The target is ClpS, the ATP-dependent Clp protease adapter protein.

Target sequence: MTEHGFADVADPVVAPAKEKQKKRENKKQPRYNVILWDDDDHSYDYVIGMMRKLFGHTIDRGFVIARQVDSQGKAICLTTTMEHAELKRDQIHAFGKDRHIDRCKGSMKATIEPAPGE

Starting nanobody (both chains are numbered sequentially): QVQLVESVGGLVQPGDSLRLSCAASGPNSNPKVMAWFRQVPGKEREFVSHIISEVYTYYADSVEGRFTISRDSAKRTVYLQMNTLAPEDTAAYYCAADLVGTLRQEKNLDWASWGQGTLVTVSS

Predicted starting complex, target first:
């Protein structure tokens, strides 16, 4: 009597397909770059501190990013999911002015853009 | 307010080496960044190298591997060791300082102090 109660349970067809589907979905999610743009109103120390506080980057990593902003006009702070990149962009925009530069009136500029394909 | 004085440059032959120095003076002068630029007459001043906090160095592509920037904070002096000089290195070389280390160091804008420049001629 108990041997026929779960005829609707098709166990083997569910497990393998779910695992492949989840793996494919994760690998196909688009990635976004958080781009920090240069200006002449912020300092190396400001960028290094911001990278540490907002992104958890080391001091050396923060210096590399600051140098790239200085030399190339922009740098990638992080490559991540779209929603996370939007949060980080907004955090950069809210970080505040550089107190060591009198002409500085606010935060640096950041944008997000799709990362090149994997 | 930092005053910068470059060493005397020189006339050298291709393949020679030359070392420039730039001494900083003035009250409370300890700039975050010191840099070298150069200018060929009739062209824009171009970035050569900078050094931040005695540790972090960066070079223009045209001089990387041949030039070395270093700094002695006790003497308030930055150096540029120029090896394997070529005629295209002929220029007036300028020292620059930025007290707070503002971004845009490679652009010829908003440096706090500039030296008077020193001529380096590499004969062709």
């Amino acid at each position: 009597m108990t041997e026929h109660g779960f005829a609707d349970v098709a166990d083997p067809v569910v497990a393998p397909a779910k695992e492949k589907q989840k793996k494919r979905e994760n690998k196909k999610q688009p990635r976004y770059n958080v781009i920090l743009w240069d200006d002449d109103d912020h300092s190396y120390d400001y960028v290094i501190g911001m990278m540490r506080k907002l992104f958890g980057h080391t001091i050396d990593r923060g210096f590399v990013i600051a140098r790239q902003v200085d030399s190339q006009g922009k740098a990638i702070c992080l490559t991540t999911t779209m929603e996370h990149a939007e949060l980080k962009r907004d955090q950069i925009h809210a970080f505040g002015k550089d107190r060591h530069i009198d002409r500085c009136k606010g935060s640096m500029k950041a944008t997000i853009e799709p990362a090149p394909g994997e | 307010q930092v005053q910068l004085v470059e060493s005397v440059g020189g006339l050298v032959q291709p393949g020679d080496s030359l070392r420039l120095s730039c001494a900083a003076s003035g009250p409370n002068s300890n700039p975050k960044v010191m840099a070298w630029f150069r200018q060929v007459p009739g062209k824009e001043r171009e970035f050569v190298s900078h050094i931040i906090s005695e540790v972090y160095t960066y070079y223009a592509d045209s001089v990387e591997g041949r030039f070395t920037i270093s700094r002695d904070s006790a003497k308030r002096t930055v150096y540029l060791q120029m090896n394997t000089l070529a005629p295209e290195d002929t220029a007036a070389y300028y020292c620059a300082a930025d007290l707070v280390g503002t971004l845009r160091q490679e652009k010829n804008l908003d440096w706090a102090s500039w030296g008077q420049g020193t001529l380096v001629t590499v004969s062709s």

All structures and binding effects described here are predicted by computation, not measured.

## Round 1: CDR2 and CDR3

What happens when the starting nanobody takes Ile52 to Val, Tyr58 to Phe, Gly101 to Asp and Arg104 to Pro?

Prediction: The complex is strongly destabilized, with no reliable pose. In the parent, Ile52 rests on target Tyr44 and Phe63, Tyr58 on target Arg67, and the Gly101 backbone hydrogen-bonds to target Tyr44. Proline cannot keep Arg104's salt bridge to target Asp40 and lacks a backbone NH, which may matter beside target Asp70.

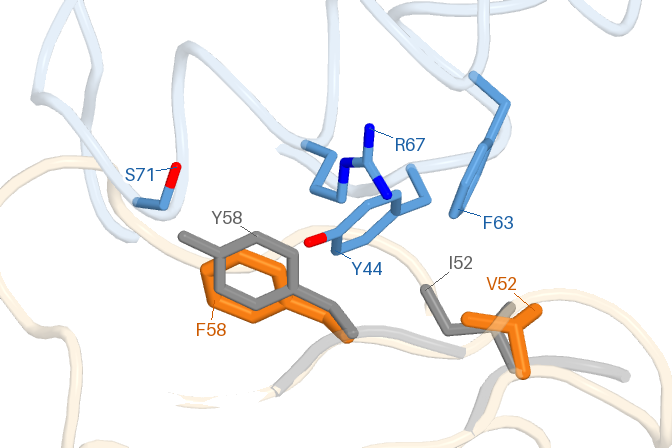
Tyr58 to Phe and Ile52 to Val, overlaid on the parent's pose near target Tyr44, Phe63 and Arg67, with old side chains gray, new ones orange and target residues blue. In every panel, a dashed line is a polar contact in that particular model; the discussion ignores those that don't recur across predictions.

## Round 2: Positions 101 to 103

How do Gly101 to Leu, Thr102 to Ser and Leu103 to Ser fare?

Prediction: They greatly destabilize the complex, leaving its pose uncertain. The parent's Thr102 contacts target Ile101, while Leu103 lies against target His42, Ser43 and Tyr44, with a backbone hydrogen bond to His42. The small serines probably leave too little nonpolar surface.

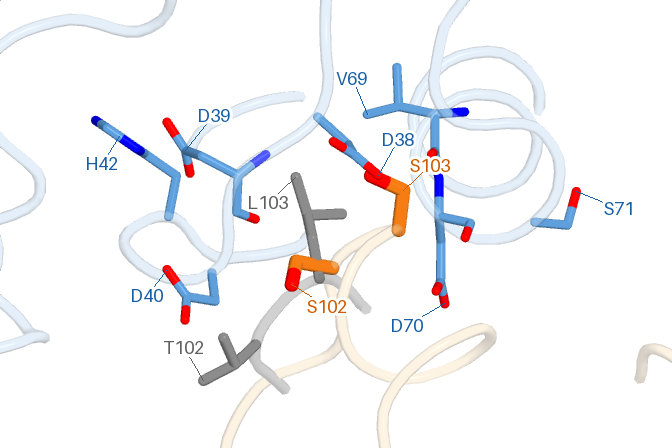
Leu103 to Ser and Thr102 to Ser, overlaid on the parent's pose near target His42, Val69 and Asp70.

## Round 3: Positions 102 and 110

What about Thr102 to Gln with Asp110 to Asn?

Prediction: Stability is essentially unchanged, and the parent stays. Gln102 trades packing on target Ile101 for a hydrogen bond to target Arg103, perhaps an even exchange. Asp110 only grazed the target, and Asn110 makes no lasting contact.

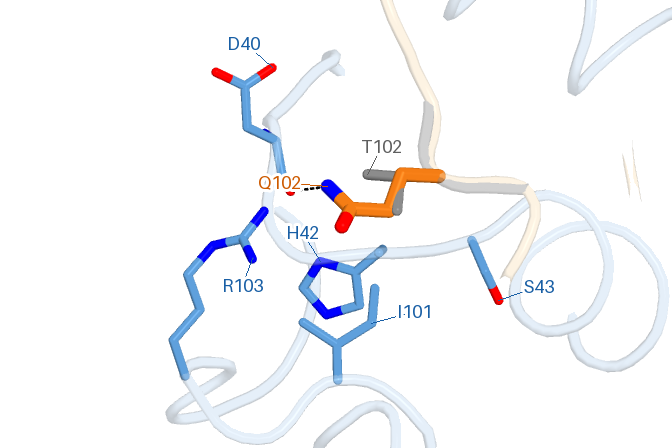
Thr102 to Gln, with target Ile101 and Arg103.

## Round 4: Positions 52, 58, 101 and 104

What follows from Ile52 to Thr, Tyr58 to Asn, Gly101 to Leu and Arg104 to Gly?

Prediction: The set strongly stabilizes the complex and becomes the parent. Leu101 keeps the backbone hydrogen bond to target Tyr44 and adds a nonpolar side chain against it, a plausible gain. Gly104 gives up the salt bridge to target Asp40 but retains the backbone bond to target Asp70.

Thr52 loses isoleucine's packing, Asn58 still meets target Arg67, and binder Tyr56 gains packing on target Ile59 and Asp60. No single mutation can be credited.

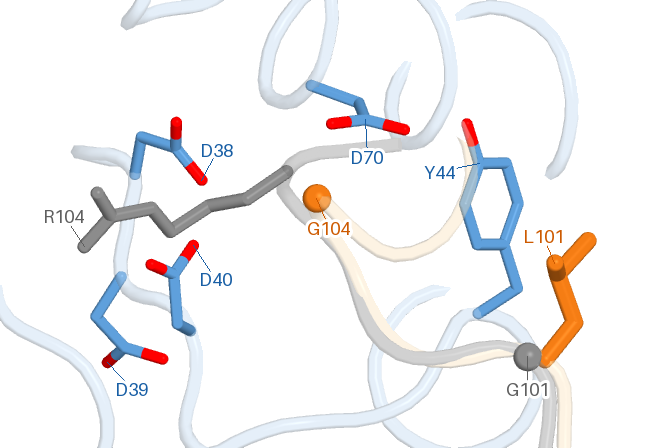
Arg104 to Gly and Gly101 to Leu, with target Asp40, Tyr44 and Asp70.

## Round 5: Positions 56 and 101 to 103

What is the effect of Tyr56 to Phe, Leu101 to Trp, Thr102 to Ile and Leu103 to Tyr?

Prediction: Destabilization is severe, and no dependable pose emerges. Phenylalanine lacks the hydroxyl with which Tyr56 can hydrogen-bond to target Asp60. The larger rings at binder positions 101 and 103 may also fit poorly around target Tyr44.

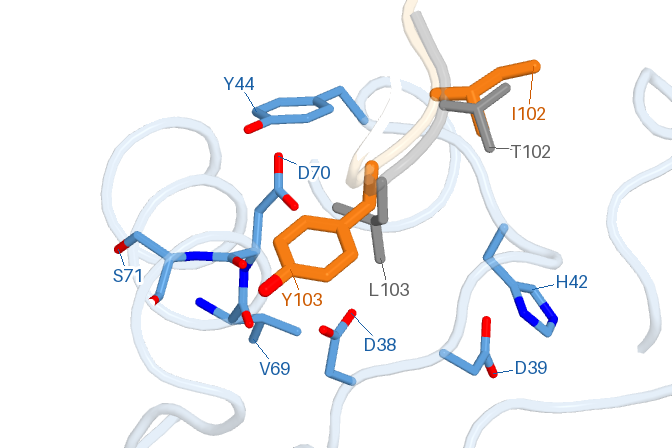
Leu103 to Tyr and Thr102 to Ile, overlaid on the parent's pose near target His42, Tyr44 and Asp70.

## Round 6: Positions 58 and 103

Asn58 to Asp and Leu103 to Arg both add charge. How does the complex respond?

Prediction: It is sharply destabilized and has no clear pose. The charges look complementary, since Asn58 contacts target Arg67 and Leu103 contacts target Asp70. However, Leu103 also packs against target His42 and Tyr44, where burying a charge could be costly.

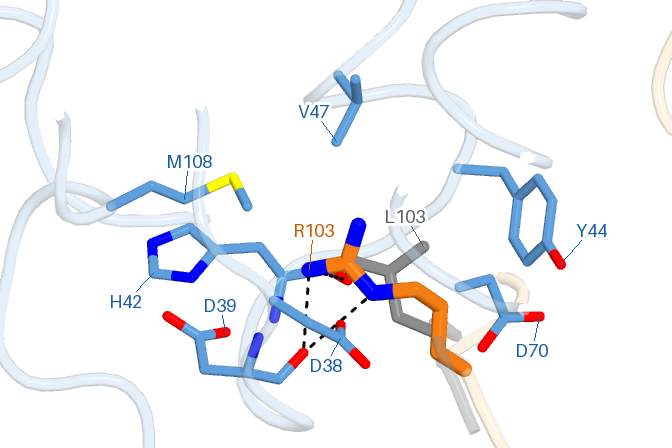
Leu103 to Arg, with target His42, Tyr44, Asp70 and Met108.

## Round 7: Positions 106 and 107

What do Glu106 to Thr and Lys107 to Arg do?

Prediction: Together they stabilize the complex, and both are carried forward. Threonine removes a negative charge that sat close to target Asp70. Lys107 hardly reached that residue, whereas Arg107 forms salt bridges with target Asp38, Asp40 and Asp70 and hydrogen-bonds to the Asp70 backbone. Arginine's broad guanidinium group seems well suited to this acidic cluster.

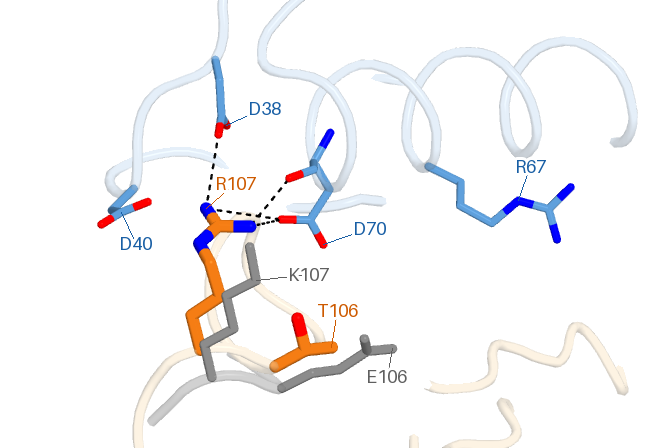
Lys107 to Arg and Glu106 to Thr, with target Asp38, Asp40 and Asp70.

## Round 8: Positions 55, 57 and 100

How does the parent take Val55 to Gly, Thr57 to Pro and Val100 to Ile?

Prediction: The complex is stabilized, making this the new parent. Val100 only brushed target Ser43, but the longer Ile100 packs against target His100. Pro57 loses a backbone hydrogen bond to target Arg67, and position 55 has no steady contact either way. Any benefit from those two might come through the shape of CDR2.

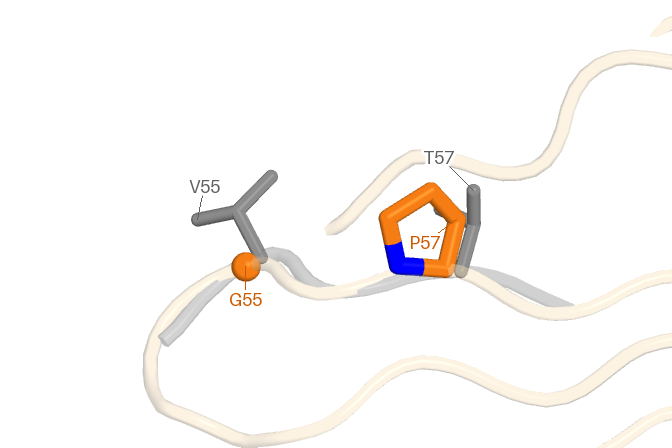
Thr57 to Pro and Val55 to Gly, with no target residue near enough to draw.

## Round 9: Positions 56, 101, 102 and 107

What results from Tyr56 to Pro, Leu101 to Ile, Thr102 to Ile and Arg107 to Lys?

Prediction: A large destabilization follows. The new isoleucines preserve their positions' contacts, but Pro56 loses tyrosine's hold on target Ile59, Asp60 and Phe63. Lys107 keeps the charge yet loses arginine's salt bridges. These losses probably outweigh a new salt bridge between binder Asp110 and target Arg103.

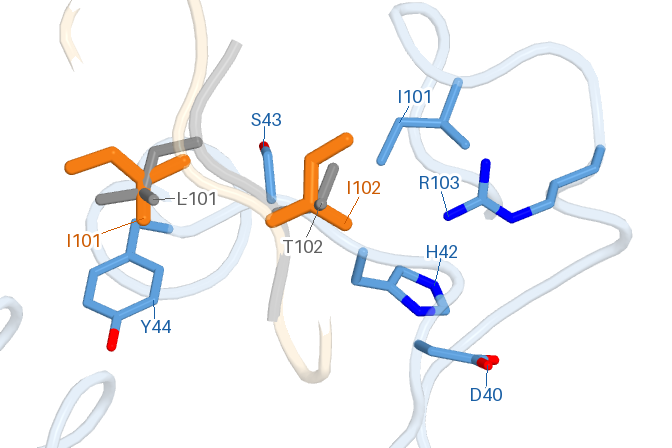
Thr102 to Ile and Leu101 to Ile, with target Tyr44, Ile101 and Arg103.

## Round 10: Positions 57 and 103

What if Pro57 to Gly accompanies Leu103 to Asp?

Prediction: The pair heavily destabilizes the complex, and no convincing pose remains. Pro57 has little contact to lose, though glycine may loosen its loop. Leu103 sits among target His42, Tyr44, Asp70 and Met108, so aspartate would replace nonpolar packing with a likely repulsion from Asp70.

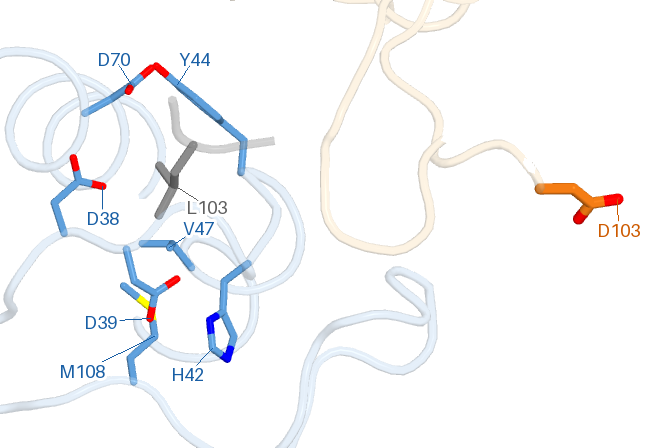
Leu103 to Asp, overlaid on the parent's pose near target His42, Tyr44, Asp70 and Met108.

## Round 11: Positions 52, 57 and 107

How do Thr52 to Tyr, Pro57 to Ala and Arg107 to Tyr work together?

Prediction: They destabilize the complex greatly, leaving the pose unresolved. Thr52 and Pro57 touch the target only lightly. The likelier cost is at binder position 107, where neutral tyrosine cannot form salt bridges with the target's aspartates.

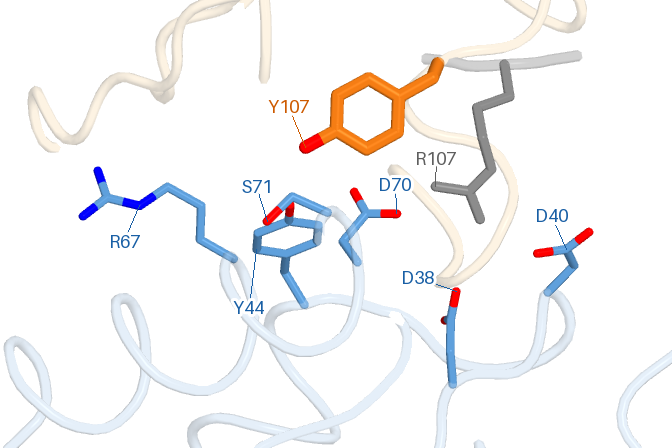
Arg107 to Tyr, overlaid on the parent's pose near target Asp38, Asp40 and Asp70.

## Round 12: Positions 58 and 102

What comes of Asn58 to Phe and Thr102 to Asn?

Prediction: The complex is much less stable. Phe58 keeps the contact with target Arg67 and adds target Ser71. Asn102, however, exchanges packing on target Ile101 for glancing contacts. That may be the cost, although Gln102 was tolerated in round 3, perhaps because it gained a hydrogen bond.

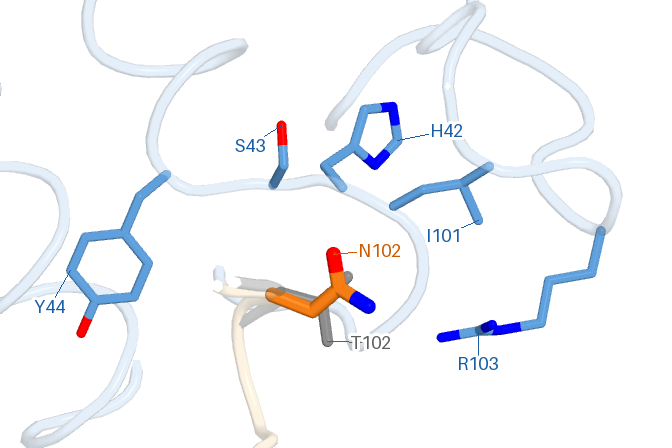
Thr102 to Asn, with target His42, Ser43, Ile101 and Arg103.

## Round 13: Positions 52, 100 and 101

Where do Thr52 to Ile, Ile100 to Arg and Leu101 to Phe lead?

Prediction: They strongly destabilize the complex. Ile52 packs on target Phe63, Arg100 still meets target His100, and Phe101 keeps both backbone bonding and packing with target Tyr44. The contacts do not explain this result.

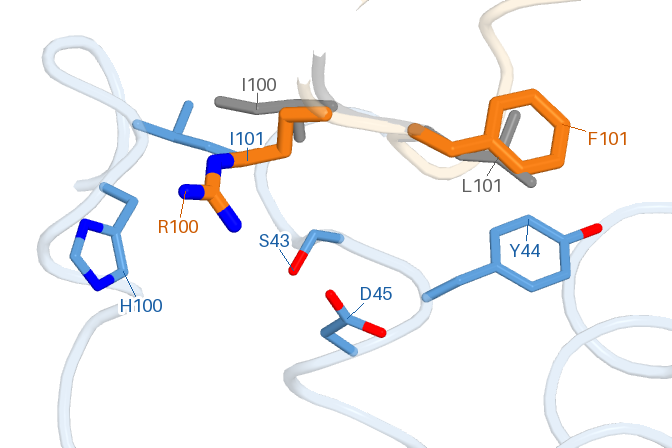
Leu101 to Phe and Ile100 to Arg, with target Tyr44 and His100.

## Round 14: Positions 56, 100, 103 and 104

What is expected of Tyr56 to Trp, Ile100 to Leu, Leu103 to Ile and Gly104 to Ser?

Prediction: Stability drops steeply, with no trustworthy pose. Each mutation looks conservative, but each alters a contact residue. Tryptophan lacks tyrosine's hydroxyl, and isoleucine branches closer to the backbone than leucine, which might disturb the fit against target His42.

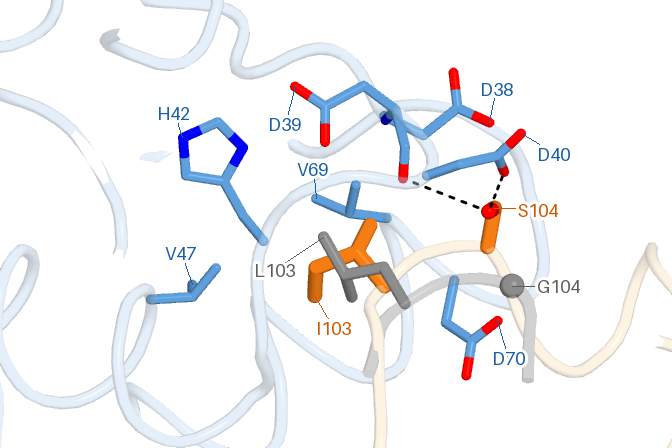
Leu103 to Ile and Gly104 to Ser, with target Asp40, His42 and Asp70.

## Round 15: Positions 100 and 102 to 104

What happens with Ile100 to Trp, Thr102 to Ile, Leu103 to Met and Gly104 to Asp?

Prediction: The complex is greatly destabilized and its pose is uncertain. Gly104 hydrogen-bonds to target Asp70 through its backbone, so aspartate would bring negative charge to an acidic patch. The other mutations reshape the packing on target His100, Ile101 and His42, and may contribute.

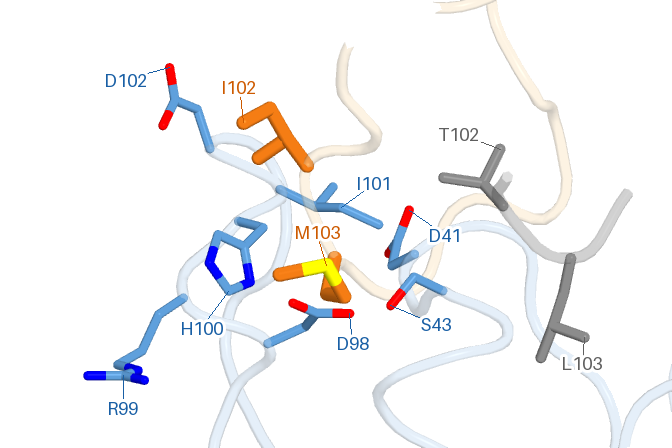
Leu103 to Met and Thr102 to Ile, overlaid on the parent's pose near target Ser43, His100 and Ile101.

## Round 16: Positions 58, 101 and 103

How do Asn58 to Tyr, Leu101 to Ile and Leu103 to Thr fare?

Prediction: Their effect is strongly destabilizing, without a reliable pose. Earlier designs held a pose with binder Tyr58 or Ile101, so suspicion falls on Thr103. It is shorter and more polar than leucine, and probably fills the space by target His42 and Met108 poorly.

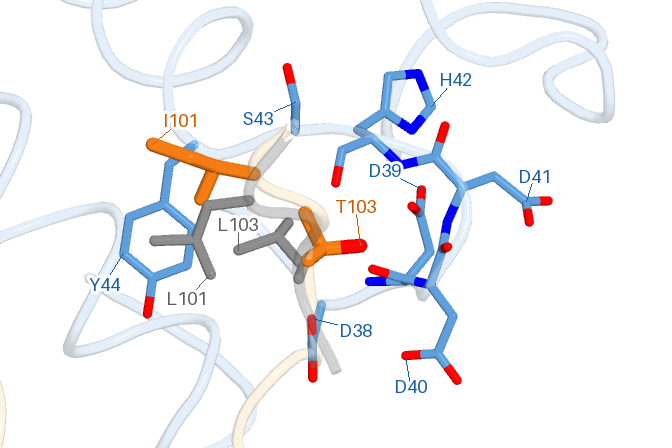
Leu103 to Thr and Leu101 to Ile, overlaid on the parent's pose near target His42, Ser43 and Tyr44.

## Round 17: Positions 58, 100, 102 and 104

What about Asn58 to Phe, Ile100 to Val, Thr102 to Asn and Gly104 to Lys?

Prediction: The set destabilizes the complex by a wide margin. Phe58 and Val100 retain their positions' contacts, while Asn102 again only skims the target, echoing round 12. Lys104 lies against target Asp38, Asp39 and Asp40, but binder Arg107 loses its salt bridge to Asp40, suggesting competition for that patch.

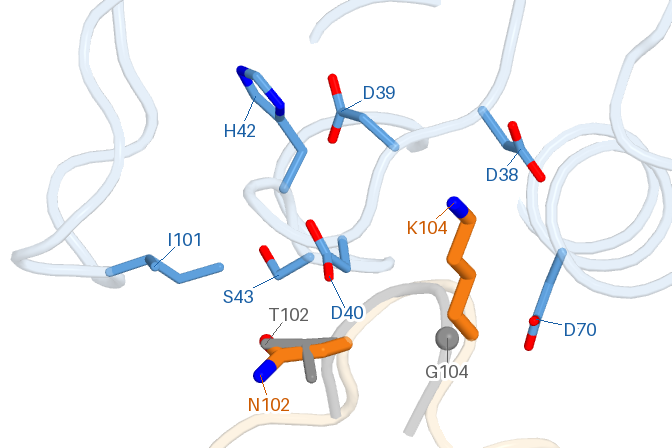
Thr102 to Asn and Gly104 to Lys, with target Asp38, Asp39, Asp40 and Ile101.

## Round 18: Positions 56 and 104

What do Tyr56 to Asn and Gly104 to Ser do?

Prediction: They severely destabilize the complex, and no clear pose forms. Asparagine can hydrogen-bond but lacks the ring that covers target Ile59 and Phe63. Serine may also disturb the backbone beside target Asp70, and the two effects cannot be separated.

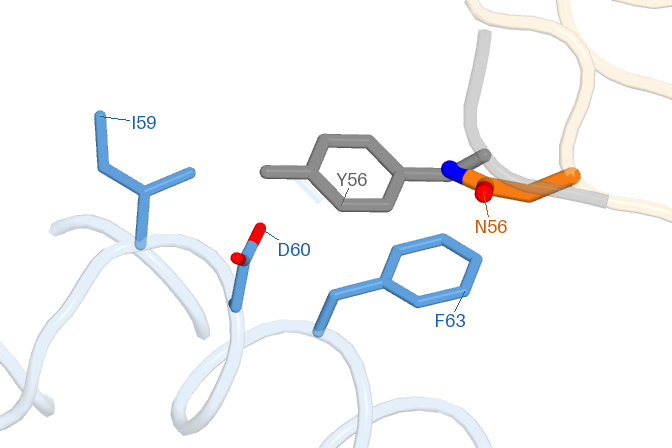
Tyr56 to Asn, with target Ile59, Asp60 and Phe63.

## What ClpS wants from a binder

The best design comes from round 8 and carries the mutations of rounds 4, 7 and 8. It is predicted to form a far more stable complex than the starting nanobody.

Final sequence: QVQLVESVGGLVQPGDSLRLSCAASGPNSNPKVMAWFRQVPGKEREFVSHITSEGYPNYADSVEGRFTISRDSAKRTVYLQMNTLAPEDTAAYYCAADLILTLGQTRNLDWASWGQGTLVTVSS

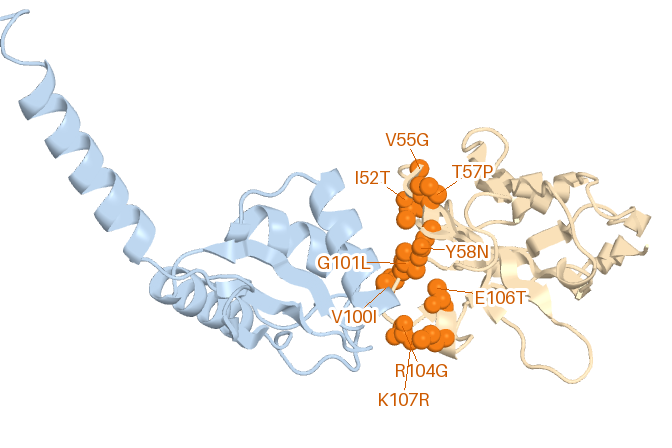
The final complex, with the target pale blue, the binder pale orange and side chains that differ from the start as orange spheres.

The predictions favor a CDR3 whose backbone hydrogen-bonds to target Tyr44, His42 and Asp70, from binder positions 101, 103 and 104 respectively. Around it they favor medium-sized side chains: Ile100 on target His100, Thr102 on target Ile101, Leu101 on target Tyr44, and Leu103 among target His42, Tyr44 and Met108. For the target's Asp38, Asp40 and Asp70 they favor binder Arg107, with small, uncharged Gly104 and Thr106 nearby.

Outside CDR3, binder Tyr56 supplies a ring for target Ile59 and Phe63 and a hydrogen bond to target Asp60. Binder Asn58 rests on target Arg67, and binder Lys32, never varied, pairs with target Asp45.

The predictions disfavor replacing binder Leu103, Tyr56 or Arg107, even conservatively, putting aromatic rings at binder position 101, and placing acidic residues near target Asp70. Since mutations always came in groups, these preferences remain inferences.